The target was the BPM/SPOP BACK domain-containing protein from Cricetidae.

Target sequence: MADAVLAAADKYGLERLKVMCERALCMDLSVENAAHTLFLADLHSAVQLKTQAMDFITARASEVFQTSTWKTVVDSYPHLVNEVCVSLASAQCPFLEPPLKRLKRS

Starting nanobody, numbered sequentially like the target: QVQLQESGGGLVQAGGSLRLSCAASGSTDSISIYGWYRQAPGKQRELVAVIHYDRTRYADSVKGRFTISRDNAKNTVYLQMDSLRPEDTAVYYCNAHLSYNFGEQYWGQGTQVTVSS

Co-folded model of the target and the binder:
């Protein structure tokens, strides 16, 4: 429902309504919907929502990357994958540090 | 459950036009996003166009020549292909996403478009 209102606000240039929709979608961000929210924000030029969705994805990348919604982005919208990778590099992802690895042999 | 059926493919001479249709059936109330993809022999599948309400995005290679549109009353999405070139030859696939579950997507079986010189 909020995605339909965002699309209408974008179409008719209703800037105050658009900001209200962005705020509502931002408050509803979750691991399961973050990739979808990023797609909608990018498509409808919802700059504030896009920033918040990128921040959310960057902060919880290991969880978001396991979702089927992220797989959809990888398969269908690779330009957004590039943007997320740039965001991760800027945030100094913890995975850049080598883990201390201990393996047991049976 | 959603099923997608493409039609309108065929053989056309370069410079010609085709209109592809994709009819959606089943639980279509929640479809919010439609897309067209294509795959030429030996190449990866690529996005051609996507539509969500009144916003569209096109691959650079087709901008100005292809137009995506939808008819919500018929649950049908169209791809109008004008000024066709031999490099547009591919199998064209319809794709749909649900509005409340972006990870749930559906694909058609594809329709062949062949553009002869």
């Amino acid at each position: 429902m909020a995605d339909a209102v965002l699309a209408a606000a974008d179409k008719y240039g209703l800037e105050r309504l658009k900001v209200m929709c962005e705020r509502a979608l931002c408050m509803d961000l979750s691991v399961e919907n973050a990739a979808h929210t990023l797609f909608l924000a990018d498509l409808h030029s919802a700059v504030q929502l896009k920033t918040q969705a990128m921040d959310f994805i960057t902060a919880r990348a290991s969880e978001v990357f396991q979702t089927s919604t992220w797989k959809t982005v990888v398969d269908s919208y690779p330009h957004l994958v590039n943007e997320v990778c740039v965001s991760l590099a800027s945030a100094q992802c913890p995975f850049l540090e080598p883990p201390l690895k201990r393996l047991k042999r049976s | 459950q959603v099923q997608l059926q493409e039609s309108g493919g065929g053989l056309v001479q370069a410079g010609g036009s085709l209109r592809l249709s994709c009819a959606a059936s089943g639980s279509t109330d929640s479809i919010s996003i439609y897309g067209w993809y294509r795959q030429a022999p030996g190449k990866q599948r690529e996005l051609v166009a996507v539509i969500h309400y009144d916003r569209t995005r096109y691959a650079d290679s087709v901008k100005g020549r292809f137009t995506i549109s939808r008819d919500n009353a018929k649950n049908t999405v169209y791809l109008q292909m004008d000024s066709l070139r031999p490099e547009d030859t591919a199998v064209y696939y319809c794709n749909a996403h649900l509005s409340y579950n972006f990870g749930e997507q559906y694909w058609g079986q594809g329709t062949q478009v062949t553009v002869s010189s």

All structures and binding outcomes described here were computed predictions, unsupported by experimental measurement.

Owing to R55T, R57Q and F102N, the first design was predicted to form a weaker complex than the starting nanobody, the initial incumbent. The binder's Arg55 and Arg57, in CDR2, had formed salt bridges with target Asp10 and Asp42, while Phe102, in CDR3, had rested against target His36, Phe39, Thr69, Thr72 and Tyr77. Lost charge or lost nonpolar surface could have been responsible, but the variant could not be placed reliably.

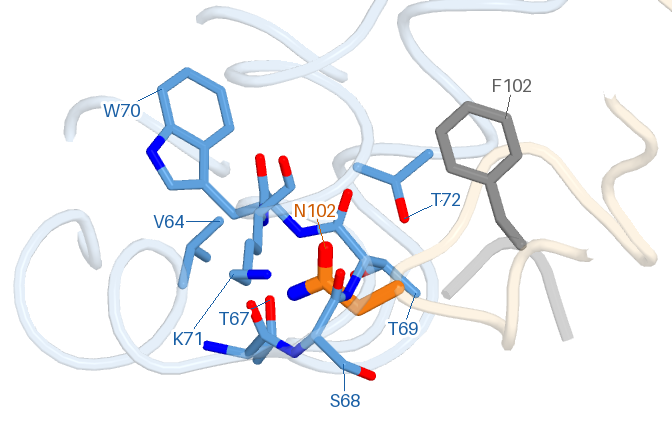
F102N overlaid on the earlier pose near target Ser68, Thr69 and Thr72, with the old side chain gray, the new one orange and target residues blue. Only one of the repeated predictions is pictured each time, with dashes for its possible hydrogen bonds; a bond that most other predictions lack is treated as absent in the text.

With Y53I and D54G, the modelled association seemed to deteriorate. In the incumbent, Tyr53 covered target Ala4 and Ala7, and Asp54 lay against target Lys11. The new geometry was uncertain, although a flat ring plausibly suited the shallow alanine surface better than isoleucine did.

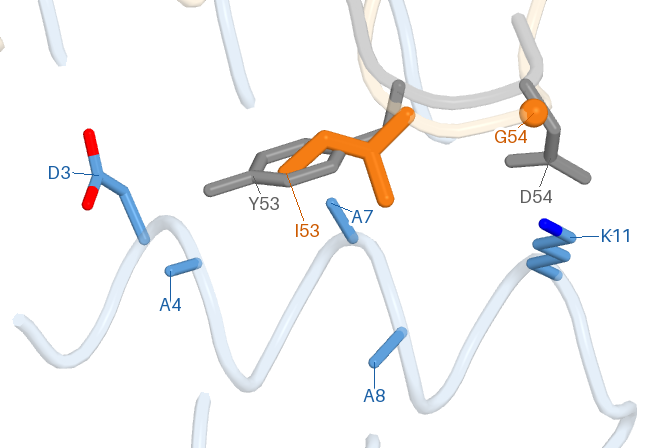
Y53I and D54G beside target Ala4, Ala7 and Lys11.

The complex bearing R55E and G103L was predicted to be looser than the incumbent's. Arg55 had paired with target Asp10 and leaned on Leu43 and His44, while the binder's Gly103 had only grazed target Ser68, Thr69 and Thr72. No dependable structure emerged, but glutamate would be expected to repel Asp10.

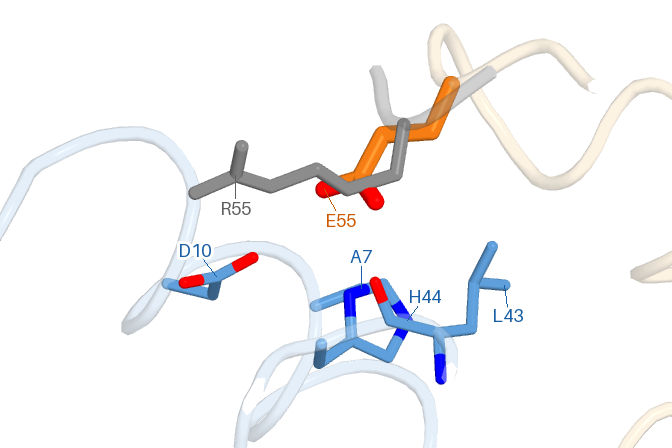
R55E among target Asp10, Leu43 and His44.

With D54N and F102S, the binder was predicted to grip the target about as well as before, and the incumbent was kept. Asp54 had touched target Lys11, and Phe102 had occupied the patch around target Phe39. The variant's placement was unresolved, so the contacts could not explain why losing the ring cost so little.

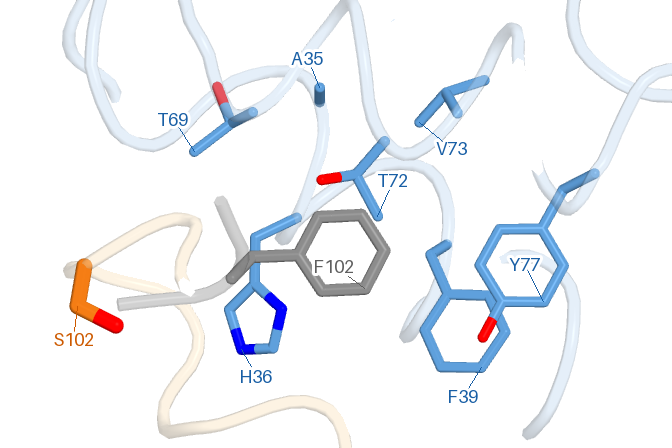
F102S overlaid on the earlier pose near target His36, Phe39 and Tyr77.

For G103L and Q105H, the computed verdict was a probable loss in affinity. Both CDR3 residues had merely brushed the target near Thr72, and their replacements could not be located with confidence. Leucine may have crowded the interface or restricted a loop that relied on glycine's flexibility.

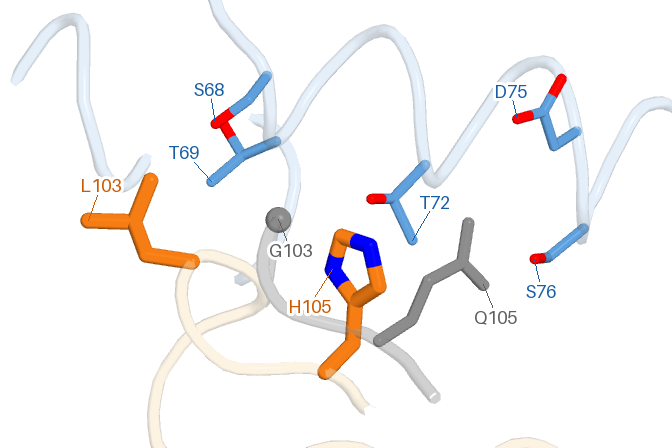
G103L and Q105H near target Ser68, Thr69 and Thr72.

Owing to F102I and E104I, the predicted complex strengthened greatly, and this design became the incumbent. Ile102 kept the ring's contacts with target His36, Phe39, Thr69 and Thr72, gave up Tyr77, and added backbone hydrogen bonds to His36 and Thr72. The binder's Gln105 also bonded to Thr72, while its His52 left target Leu40. The compact, branched side chain may have let the loop settle closer. Position 104 made no lasting contact before or after, but its contribution could not be separated.

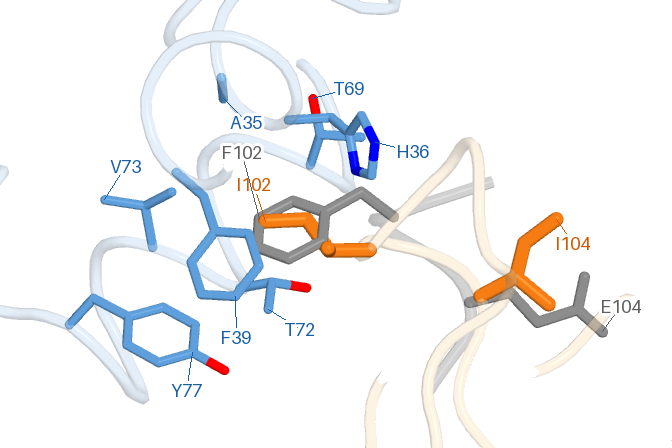
F102I and E104I, with target His36, Phe39, Thr69 and Thr72.

With D54S and R55H, the predicted association seemed to deteriorate sharply. Ser54 still touched target Lys11, but His55 replaced the salt bridge to target Asp10 with a hydrogen bond and lost Leu43, although it bonded to His44. Binder Val50 also left target Tyr77, and Gln105 lost its bond to Thr72. A short, largely neutral histidine was probably a poor substitute for arginine.

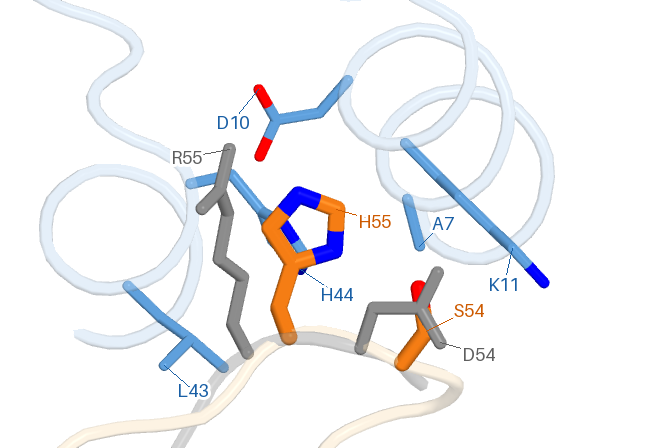
R55H and D54S beside target Asp10, Lys11 and His44.

The complex bearing T56A and N101D was predicted to be tighter than the incumbent's, and both edits were carried forward. Position 56 remained marginal to target Leu43. Where Asn101 had scarcely reached the target, Asp101 hydrogen-bonded to Thr69, and the binder's Ile102 gained contact with target Tyr77. A carboxylate is a good acceptor for a threonine hydroxyl, which offered a plausible, though not isolated, explanation.

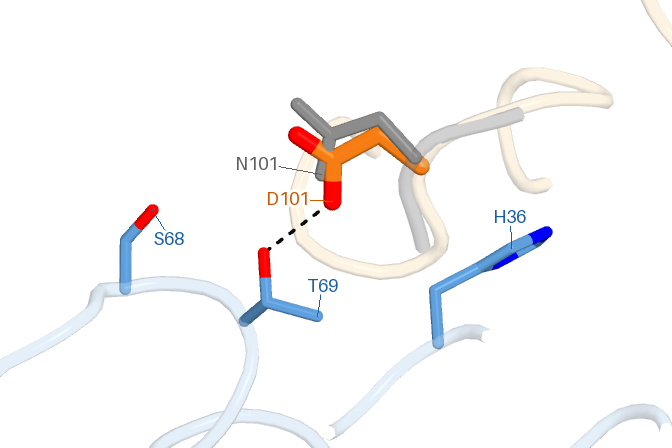
N101D near target His36, Ser68 and Thr69.

With V50Y and H52W, the binder was predicted to grip the target far worse. Its Val50 had sat against target Phe39 and Tyr77, and its His52 against target Leu43 and His44, with a hydrogen bond to the latter. The variant had no trustworthy pose, but the larger rings may have overfilled this part of the interface.

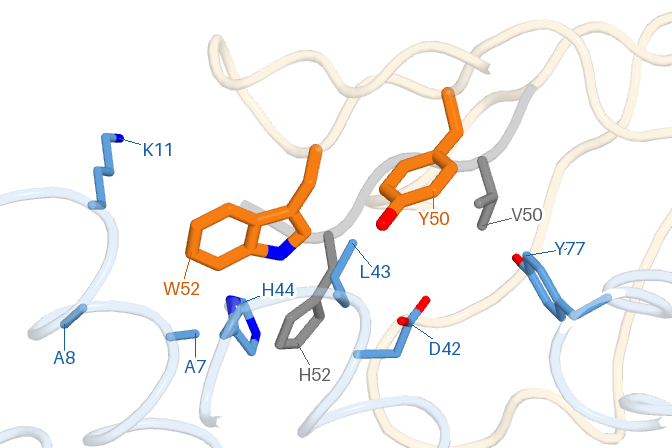
H52W and V50Y near target Leu43, His44 and Tyr77.

For T28I, S32G and S99R, the computed verdict was a probable gain in affinity, making this design the incumbent. The CDR1 positions, 28 and 32, had no stable target contact in either form. Arg99 kept serine's backbone bond to target His36 and added a salt bridge to Asp3, while neighbouring Tyr100 gained hydrogen bonds to target Asp3 and the Met1 backbone. Anchoring the target's amino terminus apparently outweighed the loss of contacts from binder His97 and Ile102 to target Tyr77.

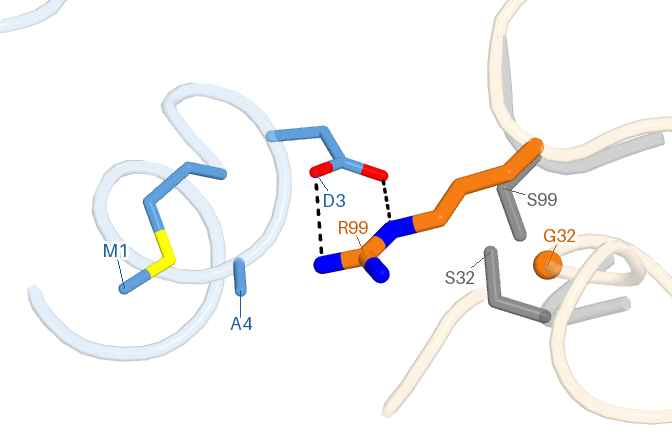
S99R and S32G, with target Met1, Asp3 and Ala4.

Owing to Y100R and G103N, the predicted complex weakened markedly. Arg100 retained none of tyrosine's hold on target Met1 and Asp3. Asn103 made new hydrogen bonds to target Thr69 and Thr72, but the Arg99 salt bridge, the Asp101 bond to Thr69 and the Ile102 backbone bond to His36 all disappeared. The local gain seemed to come at the expense of the wider CDR3 arrangement.

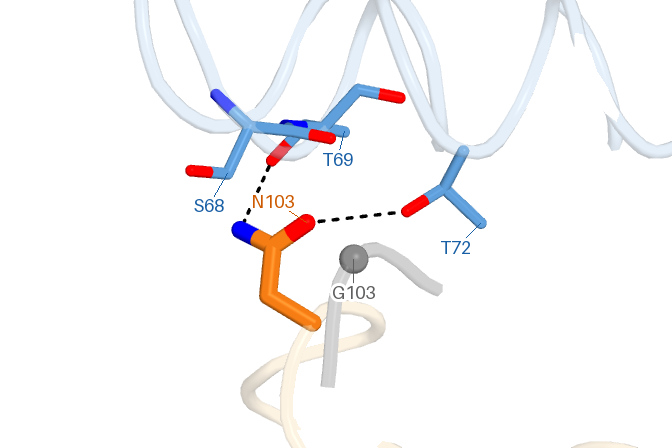
G103N beside target Ser68, Thr69 and Thr72.

With H52R and G103R, the modelled association seemed to deteriorate severely. His52 had nestled among target Leu40, Leu43 and His44, and the binder's Gly103 had skimmed the surface around target Thr69. The new contacts could not be established, but a long, charged side chain may have fitted neither site.

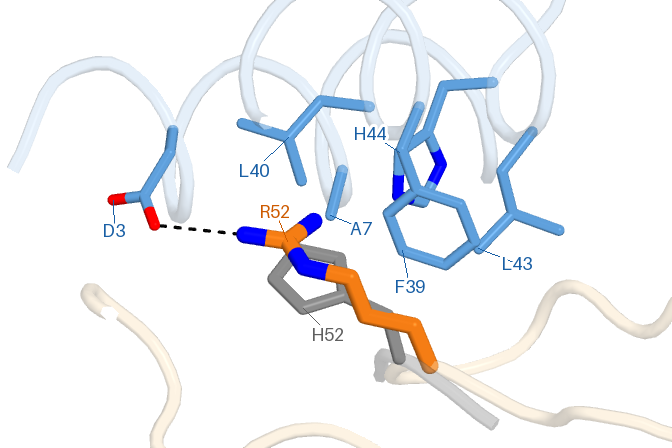
H52R among target Leu40, Leu43 and His44.

The complex bearing D54Y and Y100F was predicted to be looser than the incumbent's. Tyr54 lay against target Ala8 and Lys11 but forfeited the salt bridge that Asp54 had by then formed with Lys11. Phe100 still touched target Asp3 but, lacking a hydroxyl, lost the hydrogen bonds to Asp3 and Met1. Binder Val50 also left target Phe39 and Tyr77. Ring packing apparently did not compensate.

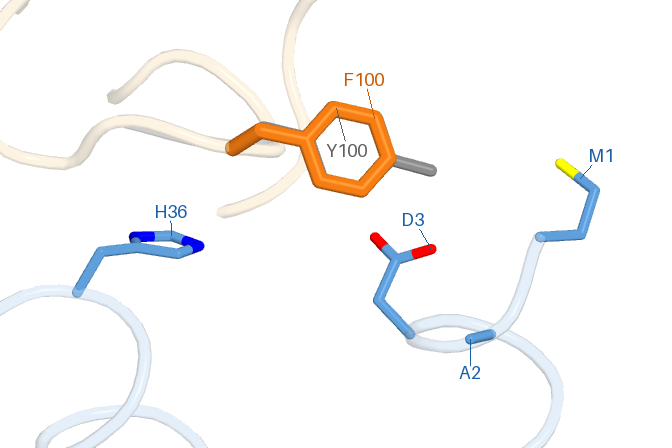
Y100F beside target Met1, Asp3 and His36.

With D54S, R57S and D101Q, the binder was predicted to grip the target much less well. Asp54 had paired with target Lys11, Arg57 had come to hydrogen-bond with target His79, and Asp101 had bonded to target Thr69. All these polar links were put at risk together, and without a credible pose no single edit could be blamed.

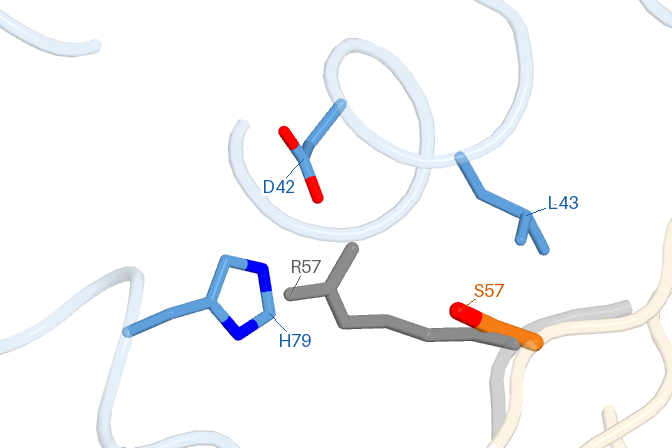
R57S overlaid on the earlier pose near target Asp42, Leu43 and His79.

For I33V and R57E, the computed verdict was a probable loss in affinity. Val33, in CDR1, preserved isoleucine's contact with target Phe39, whereas Glu57 abandoned target His79 for Leu43. Binder Val50 lost target Phe39 and Tyr77. A negative charge near target Asp42 may have been unfavorable, although the smaller valine could also have contributed.

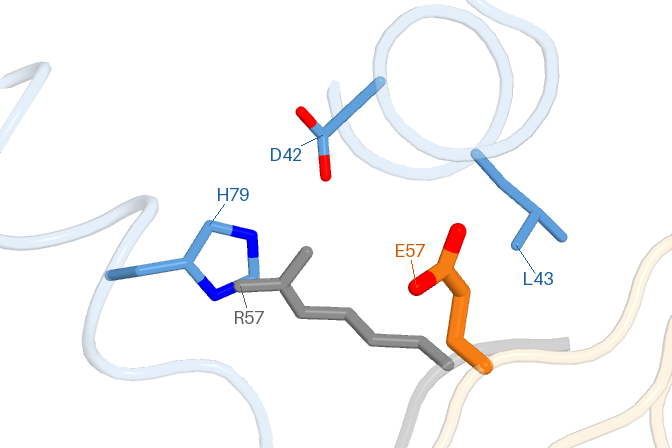
R57E near target Asp42, Leu43 and His79.

Owing to R57Q, Y100H and I102L, the predicted complex weakened considerably. Leu102 reproduced isoleucine's contacts, and Gln57 exchanged target His79 for a hydrogen bond to Asp42 and packing on Leu43. His100, however, hardly reached target Asp3 and lost tyrosine's hydrogen bonds, making it a likely contributor.

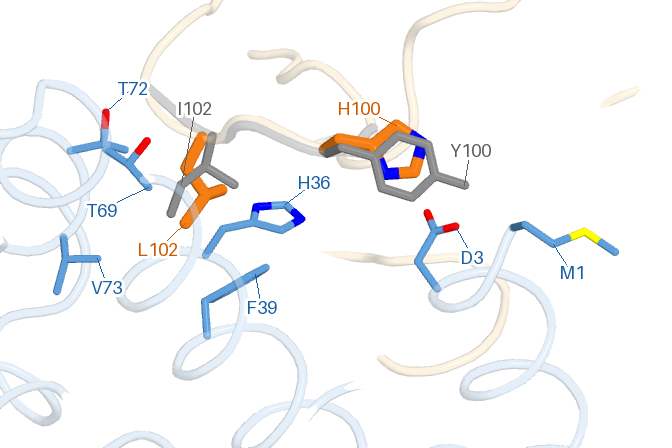
I102L and Y100H, with target Met1, Asp3, His36 and Phe39.

With H52V and R55H, the modelled association seemed to deteriorate greatly. Both original residues had pressed against target Leu43 and His44. The variant's position was indeterminate, but valine could not supply His52's hydrogen bond to His44, and histidine was unlikely to sustain the salt bridge to target Asp10.

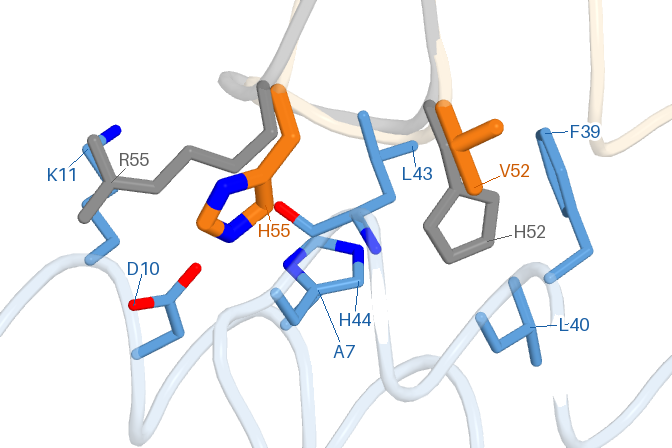
H52V and R55H overlaid on the earlier pose near target Asp10, Leu43 and His44.

The complex bearing Y53S and G103E was predicted to be far looser than the incumbent's. Serine would cover little of target Ala4 and Ala7, where Tyr53 had lain, and glutamate added bulk and charge where glycine had barely met target Thr69. Both explanations remained tentative, as no reliable pose was obtained.

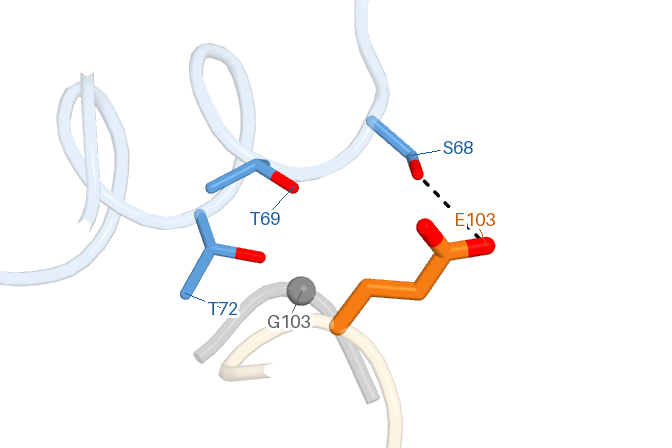
G103E beside target Ser68, Thr69 and Thr72.

With D54E, R55K and H97L, the binder was predicted to grip the target far worse. Glu54 and Lys55 preserved the salt bridges to target Lys11 and Asp10, and position 97, in CDR3, remained peripheral. However, binder Val50 lost target Phe39 and Tyr77, and His52 stopped packing on target His44 and, with Tyr53, met Asp3. These changes suggested a shifted CDR2, though they did not fully explain the size of the loss.

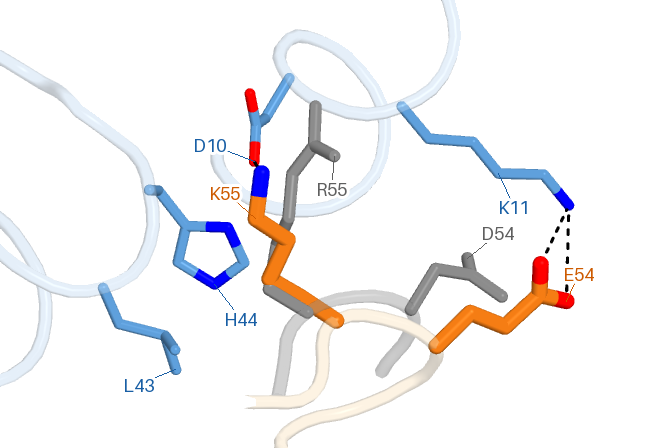
R55K and D54E beside target Asp10, Lys11, Leu43 and His44.

The best design was therefore the tenth, carrying T28I, S32G, T56A, S99R, N101D, F102I and E104I. It had a confidently modelled interface and was predicted to bind far better than the starting nanobody.

Final sequence: QVQLQESGGGLVQAGGSLRLSCAASGSIDSIGIYGWYRQAPGKQRELVAVIHYDRARYADSVKGRFTISRDNAKNTVYLQMDSLRPEDTAVYYCNAHLRYDIGIQYWGQGTQVTVSS

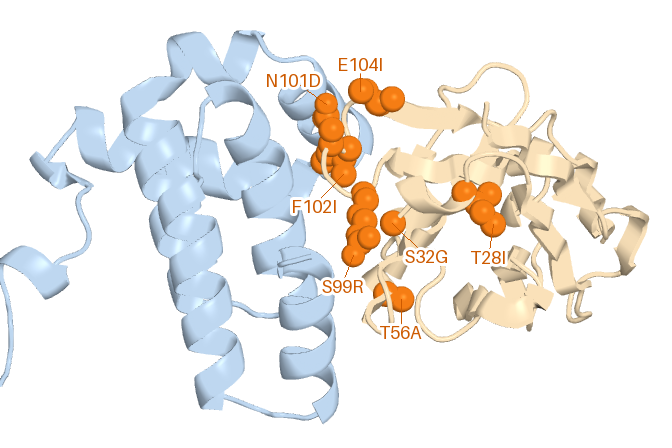
The final complex, with the target pale blue, the binder pale orange and side chains that differ from the start as orange spheres.

Although edits were never tested singly, the predictions favored a consistent arrangement. In CDR3, they favored a positive Arg99 and a hydroxyl-bearing Tyr100 against target Asp3 and Met1, an acceptor such as Asp101 for target Thr69, and an aliphatic Ile102 on target Phe39, with its backbone bonded to His36 and Thr72. In CDR2, they favored the original residues: compact Val50 on target Phe39 and Tyr77, hydrogen-bonding His52 at target His44, aromatic Tyr53 over target Ala4 and Ala7, Asp54 and Arg55 opposite the complementary charges of target Lys11 and Asp10, and Arg57 reaching target His79. Binder Ile33, Tyr37 and Leu47 completed the interface at target Phe39, Ser76 and Tyr77, respectively. The predictions argued against enlarging Gly103, replacing His52, Tyr53 or Tyr100, removing or reversing the charges at binder positions 55 and 57, and assuming that a substitute of the same charge would preserve the fit.